Side-chain swaps in a nanobody against glycerol-3-phosphate cytidyltransferase

The target is glycerol-3-phosphate cytidyltransferase, a bacterial enzyme that makes CDP-glycerol. Its sequence is: MKKYRVGYTTGVFDMFHVGHLNILRKAKEQCDYLIVGVSTDELVREYKNKTPIIPFEERSEIVRSIDCVDKVIPQVNRDKYEAWKELKFDVMFVGDDWKGKPLFMKVEDDFRKVGVEVVYFPYTKDTSSTILREKLSVL

The binder is a nanobody (VHH) that starts as: EVKLVESGGGLVQPGGSLRLSCAASGSISNYKIMGWYRQTPGKQRDLVADIFIGGYTDYGDSVKGRFTISRDNTKNTVYLQMNSLKPEDTAVYYCYGLTLDLRDYWGQGTQVTVSS

Structure prediction before any mutation:
Amino acid sequence: MKKYRVGYTTGVFDMFHVGHLNILRKAKEQCDYLIVGVSTDELVREYKNKTPIIPFEERSEIVRSIDCVDKVIPQVNRDKYEAWKELKFDVMFVGDDWKGKPLFMKVEDDFRKVGVEVVYFPYTKDTSSTILREKLSVL
Amino acid sequence: EVKLVESGGGLVQPGGSLRLSCAASGSISNYKIMGWYRQTPGKQRDLVADIFIGGYTDYGDSVKGRFTISRDNTKNTVYLQMNSLKPEDTAVYYCYGLTLDLRDYWGQGTQVTVSS
Repeated sequence: MKKYRVGYTTGVFDMFHVGHLNILRKAKEQCDYLIVGVSTDELVREYKNKTPIIPFEERSEIVRSIDCVDKVIPQVNRDKYEAWKELKFDVMFVGDDWKGKPLFMKVEDDFRKVGVEVVYFPYTKDTSSTILREKLSVL
Repeated sequence: EVKLVESGGGLVQPGGSLRLSCAASGSISNYKIMGWYRQTPGKQRDLVADIFIGGYTDYGDSVKGRFTISRDNTKNTVYLQMNSLKPEDTAVYYCYGLTLDLRDYWGQGTQVTVSS
């Protein structure tokens, strides 16, 4: 049995690359069952003001095909506590670029009250979807 | 021993409706996830619908808007209401359960045939 029973992580996973795969593998090393929330196109437009290059259905299908992913669900909003109420995960995995930010300090506090841990992973910038979009825009 | 028992399958005309039921038996009363998968010969089992203990529901793309999953927690029974049935919905439908200790259980399957 791993350190946590049920883990949850979210992301856009646009133009899926090894950085995404490594994050998912690191999360699965710590939990017996990994749920991944894939951001819908609508959600990404709302908070990033950009449409993902790959449509939601294709991004979800790719993530669902990854051997360490046990369940994929659509992420339709950014409310982490409401997600927990519906999914009842034991740990949430987050990129460490969020560590210390006011939004995630509130998330940590809310989850502490219900016994859910927040675990931060190193963020990989070299293969991010932002970098790939920049490369595509100059072709 | 956990046992999942399906009922409600059968033959129906296109445009018709069926309601599937799956009851859990044995000593395990709670599931993290319950749901339905379907399989046609030579293909993998595909998600039809499932429901999490907290109430989250998920649907396969081809059935969204036509099928509805529901759960009676006191009876550990999951229901699949299938409306506007199409020939493409013809398959063996399997009840699925993931228990709180993260063990998978499958029913024996029930045949649904949509044909004129």

The site on the target spans strand residues V6, Y33, I35 and K71 through P74, helix residues E57 and K85 through L87, and loop residues R5, D32, K88 and F89. Both chains are numbered sequentially, with no antibody scheme. All structures and binding effects described here are computed, not measured.

Trial 1 makes K32L in CDR1, where the lysine hydrogen-bonds to the backbone of target K88. Predicted affinity rises sharply, and this variant becomes the working design. The leucine gives up that bond and only grazes target V6, Y33 and L87, while binder L100 gains a backbone hydrogen bond to target R5. Such light contacts hardly explain the size of the gain, but removing a charge from beside a nonpolar patch may help.

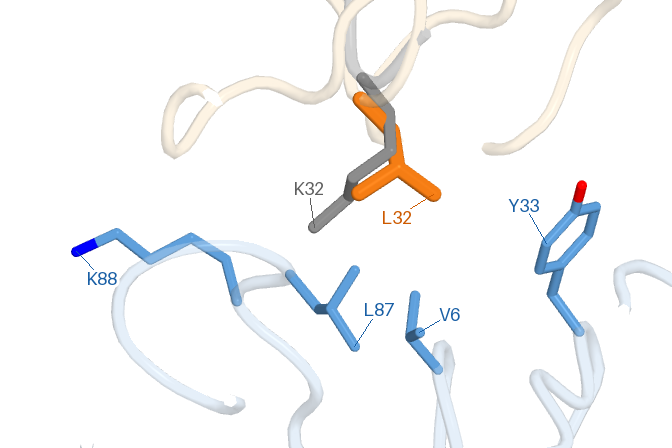
K32L, with the old side chain in gray, the new one in orange, and target V6, Y33, L87 and K88 in blue. Only one of the repeated predictions is pictured each time, with dashes for its possible hydrogen bonds; the text follows the consensus of the predictions, so the two can differ.

Trial 2 combines G54F+Y56F+L100M. In CDR2, G54 shares a backbone-to-backbone hydrogen bond with target E86, and Y56 lies against target I73, E86 and L87; in CDR3, L100 has its bond to target R5. The variant scores far below the working design. F54 rests on target K88, binder I53 loses its contact there, and both hydrogen bonds disappear. F56 keeps the tyrosine's partners, and M100 just brushes R5. Crowding at position 54 is a plausible cause, though the swaps are not separated here.

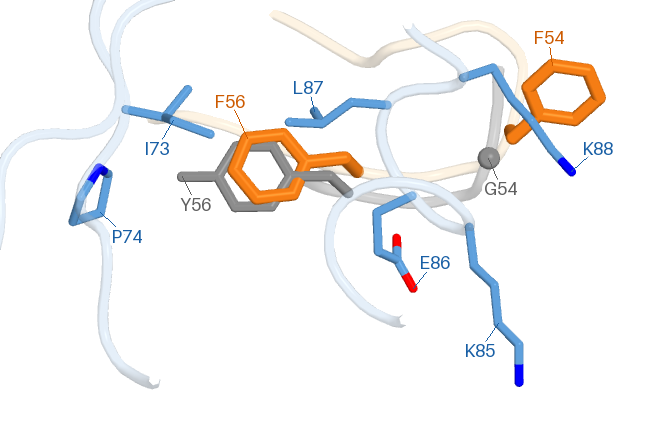
Y56F and G54F beside target I73, P74 and K85 through K88.

Trial 3, G54I+Y56V+L98R, changes the same CDR2 pair beside target E86, along with a CDR3 leucine that sits against target Y33. It underperforms badly in silico. No reliable pose emerges, so there are no new contacts to read. Branching at 54, loss of the ring at 56 and a charge at 98 could each contribute.

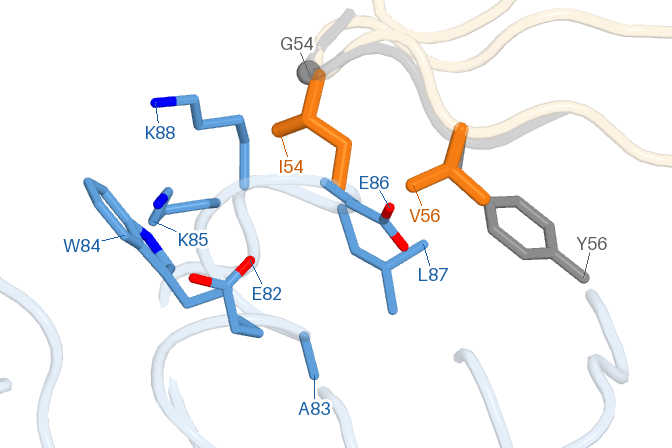
Y56V and G54I, laid onto the earlier design's pose, with target E82 through K88.

Trial 4 tests L100K, at the residue whose backbone bonds to target R5. Predicted binding is reduced. The lysine loses the bond and makes only a glancing contact with R5, perhaps because a positive side chain is poorly suited to a place beside an arginine.

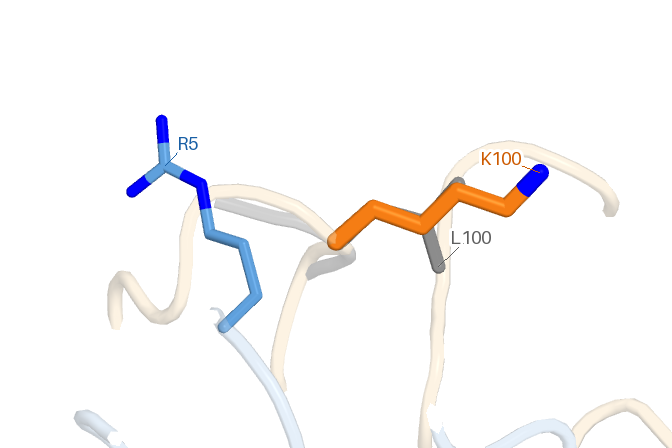
L100K next to target R5.

Trial 5 makes F52H+G54I+Y56F, all in CDR2. F52 lies against target I35, K71 and L87, G54 bonds to target E86, and Y56 covers target I73, E86 and L87. Predicted affinity falls steeply. The nanobody cannot be placed with confidence, which leaves the cause open. A more polar ring at 52 and added bulk at 54 are both reasonable suspects.

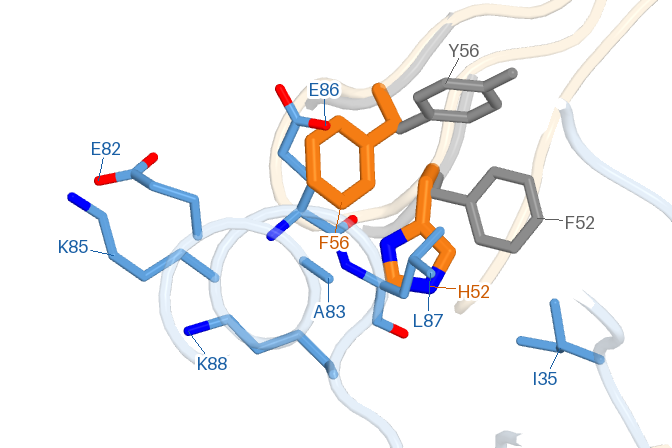
Y56F and F52H, overlaid on the earlier design's pose, with target residues including I35, E86 and L87.

Trial 6 is G54A alone, adding a methyl group to the glycine that bonds to the backbone of target E86. It scores below the working design. The alanine touches E86, but the hydrogen bond is gone. Since even this small addition has a cost, the loop probably depends on a close approach or a backbone shape that glycine allows most easily.

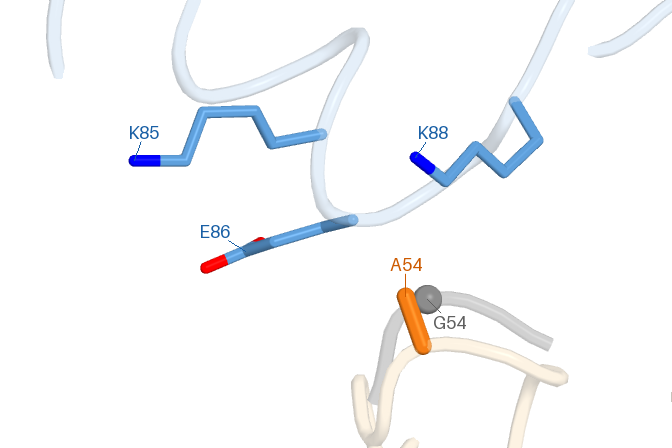
G54A with target K85, E86 and K88.

Trial 7, F52Y, adds a hydroxyl to the ring that meets target I35, K71 and L87. The variant underperforms in silico. The tyrosine keeps K71 and L87 but loses I35, which suggests that a polar tip fits poorly in this largely nonpolar spot.

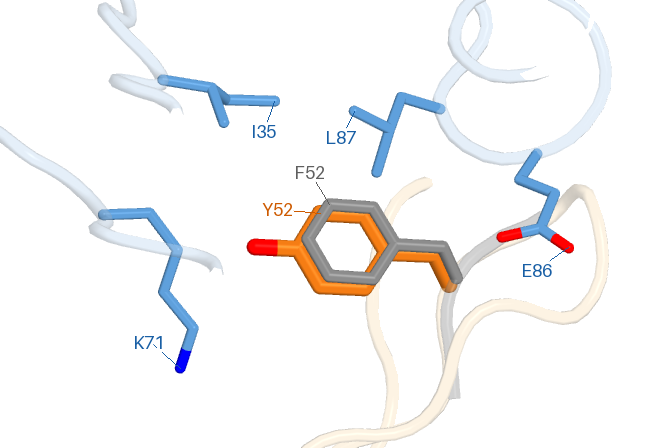
F52Y among target I35, K71, E86 and L87.

Trial 8 brings together D50E+G54F+L100I. D50 in CDR2 forms a salt bridge with target K71, while G54 and L100 make backbone hydrogen bonds to target E86 and R5, respectively. Predicted binding is greatly reduced. The modelled complex is too uncertain to show why. Replacing the glycine is already costly by itself, and the longer acid or the differently branched isoleucine may add to the loss.

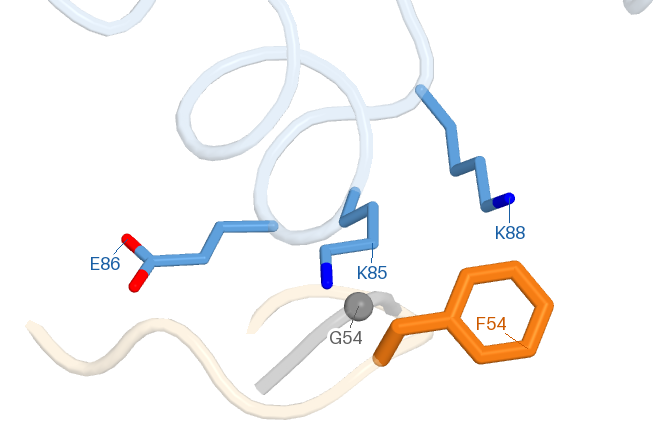
G54F with target K85, E86 and K88.

Trial 9 makes L102M in CDR3, where the leucine nestles against target R5, D32 and Y33. Predicted binding is essentially unchanged, and the working design keeps leucine. Methionine reaches the same residues, and binder L32 settles onto target V6. Either nonpolar chain seems able to cover this surface.

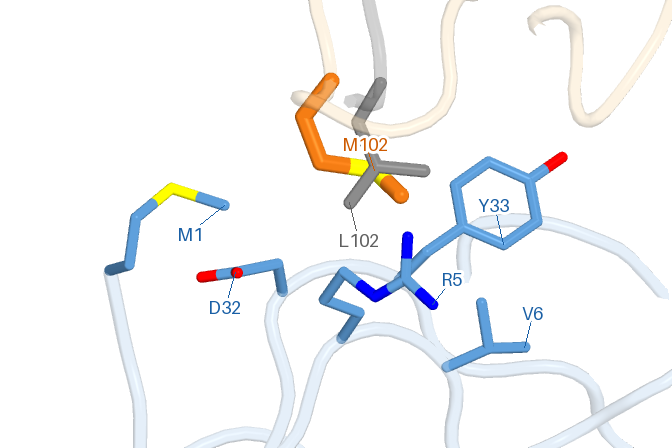
L102M with target M1, R5, V6, D32 and Y33.

Trial 10 takes Y56F by itself, removing the hydroxyl from the ring on target I73, E86 and L87. It scores far above the working design and is carried forward alongside K32L. The phenylalanine keeps those contacts and adds target P74. Binder F52 now reaches target I73 and binder L32 rests on target V6, although binder D58 loses its salt bridge with target K71. A fully nonpolar ring probably lets the interface seat more snugly. The losses in trials 2 and 5 therefore seem to arise from the accompanying swaps, or from their combination with this one.

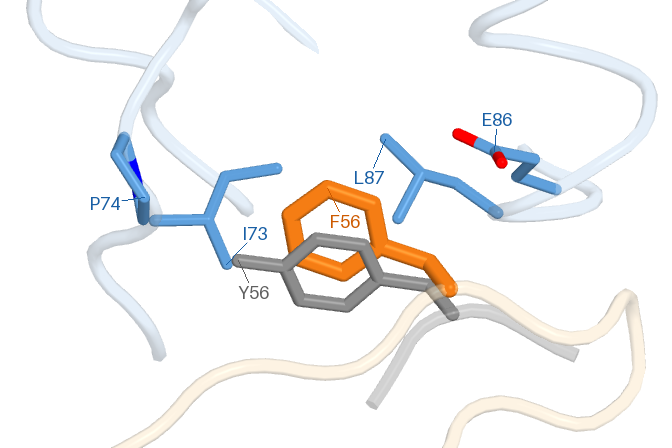
Y56F against target I73, P74, E86 and L87.

Trial 11, D104E, lengthens a CDR3 acid that has no stable contact with the target. The variant scores about level with the working design and is not kept. The glutamate finds no lasting partner either, as might be expected when the same charge stays away from the interface.

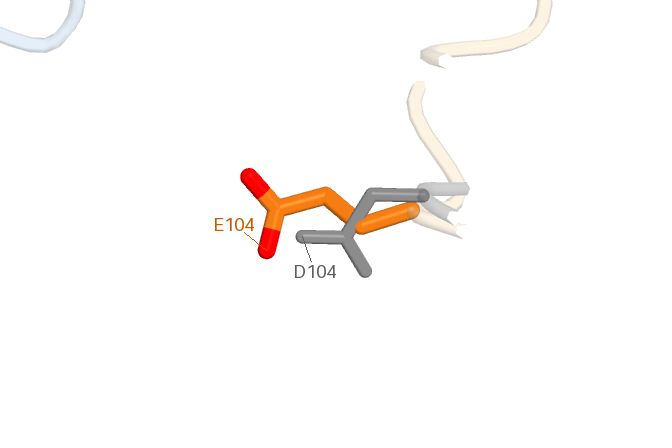
D104E, with no target residue near enough to draw.

Trial 12 makes F56R, replacing the ring that covers target I73, P74, E86 and L87. Predicted affinity falls by a wide margin. Yet the arginine still touches I73, E86 and L87, and it adds a hydrogen bond to the P74 backbone and a salt bridge with E86. The contacts alone do not explain the loss. The new polar bonds may fail to repay the cost of stripping water from a charged group and giving up the ring.

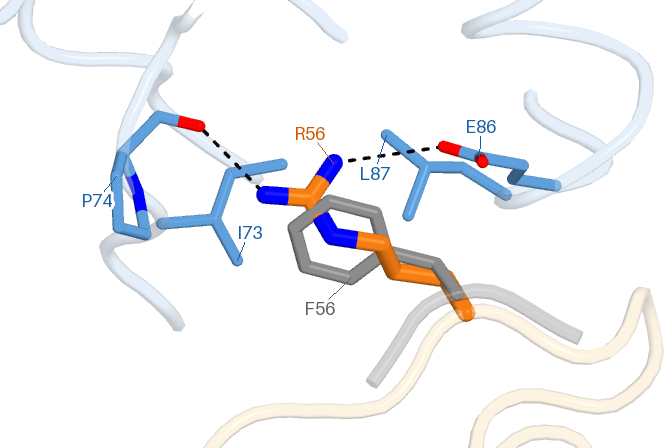
F56R against target I73, P74, E86 and L87.

Trial 13 is L32Y+D101E+D104E. L32 rests on target V6, while neither CDR3 aspartate holds a steady contact in the working design. The variant outperforms in silico, and all three swaps are carried forward. Binder Y32 spreads across target V6, Y33, I35 and L87 and hydrogen-bonds to the L87 backbone. E101 only skims target R5, and E104 remains unengaged. The tyrosine's mix of broad packing and a satisfied polar group is a plausible explanation, but no variant isolates it, so the gain belongs to the set.

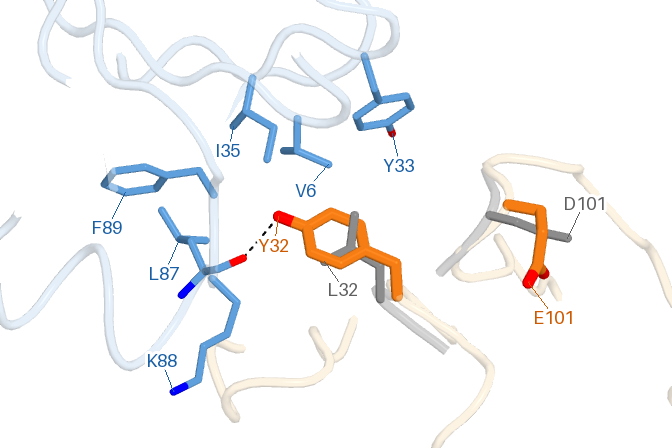
L32Y and D101E, with target V6, Y33, I35, L87, K88 and F89.

Trial 14, E101Q, removes the charge from the residue that skims target R5. Predicted affinity holds about steady, so the glutamate stays. Glutamine touches R5 just as lightly, suggesting that charge attraction contributes little at this position.

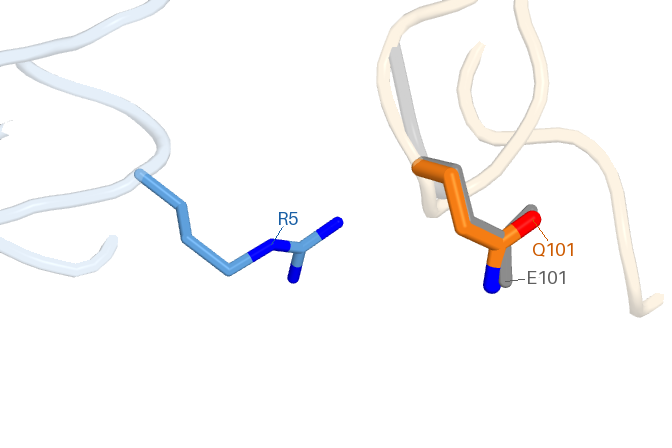
E101Q near target R5.

Trial 15 combines I33S+G54W+L100K. Binder I33 in CDR1 leans on target Y33, G54 now only brushes target K85, E86 and K88, and the L100 backbone bonds to target R5. The variant scores far below the working design. The serine has no steady contact, and W54 lies on target K88 in place of binder I53. Binder Y32 loses target Y33, and binder F52 loses target I73. K100 keeps the backbone bond this time, and binder D58 regains its salt bridge with target K71. The widespread loss of packing probably outweighs that bridge, though it cannot be pinned on one swap.

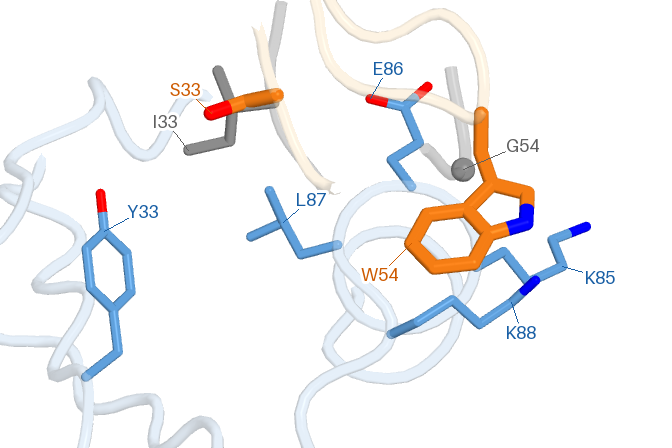
G54W and I33S, with target Y33 and K85 through K88.

The best design overall comes from trial 13. It carries K32Y+Y56F+D101E+D104E relative to the starting design, scores far above it, and has a confidently predicted interface. Its sequence is: EVKLVESGGGLVQPGGSLRLSCAASGSISNYYIMGWYRQTPGKQRDLVADIFIGGFTDYGDSVKGRFTISRDNTKNTVYLQMNSLKPEDTAVYYCYGLTLELREYWGQGTQVTVSS

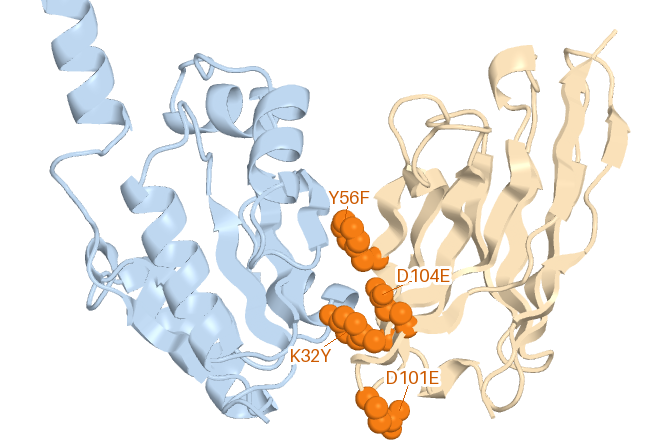
The whole final complex, with the target in pale blue, the binder in pale orange, and side chains that differ from the start as orange spheres.

The predictions favor a binder that covers the target's nonpolar patch of V6, Y33, I35, I73 and L87 with aromatic rings. At binder positions 52 and 56, phenylalanine is preferred to tyrosine. At 32, leucine does far better than lysine, and the best design has a tyrosine that both packs and bonds to the target backbone. Position 54 is best left as glycine, since every variant that replaces it scores lower, although only alanine is tested alone.

Around that core, the favored design keeps nonpolar side chains: binder I33 and L98 on target Y33, I53 on target K88, and L102 on target R5, D32 and Y33, where methionine serves about as well. It also retains the salt bridge from binder D50 to target K71 and the backbone bond from binder L100 to target R5, whereas the D58 bridge appears dispensable. Conservative single swaps at binder positions 101 and 104 make little difference. The predictions argue against positive charge at 32, 56 or 100, any added bulk at 54, and trading nonpolar packing for extra salt bridges.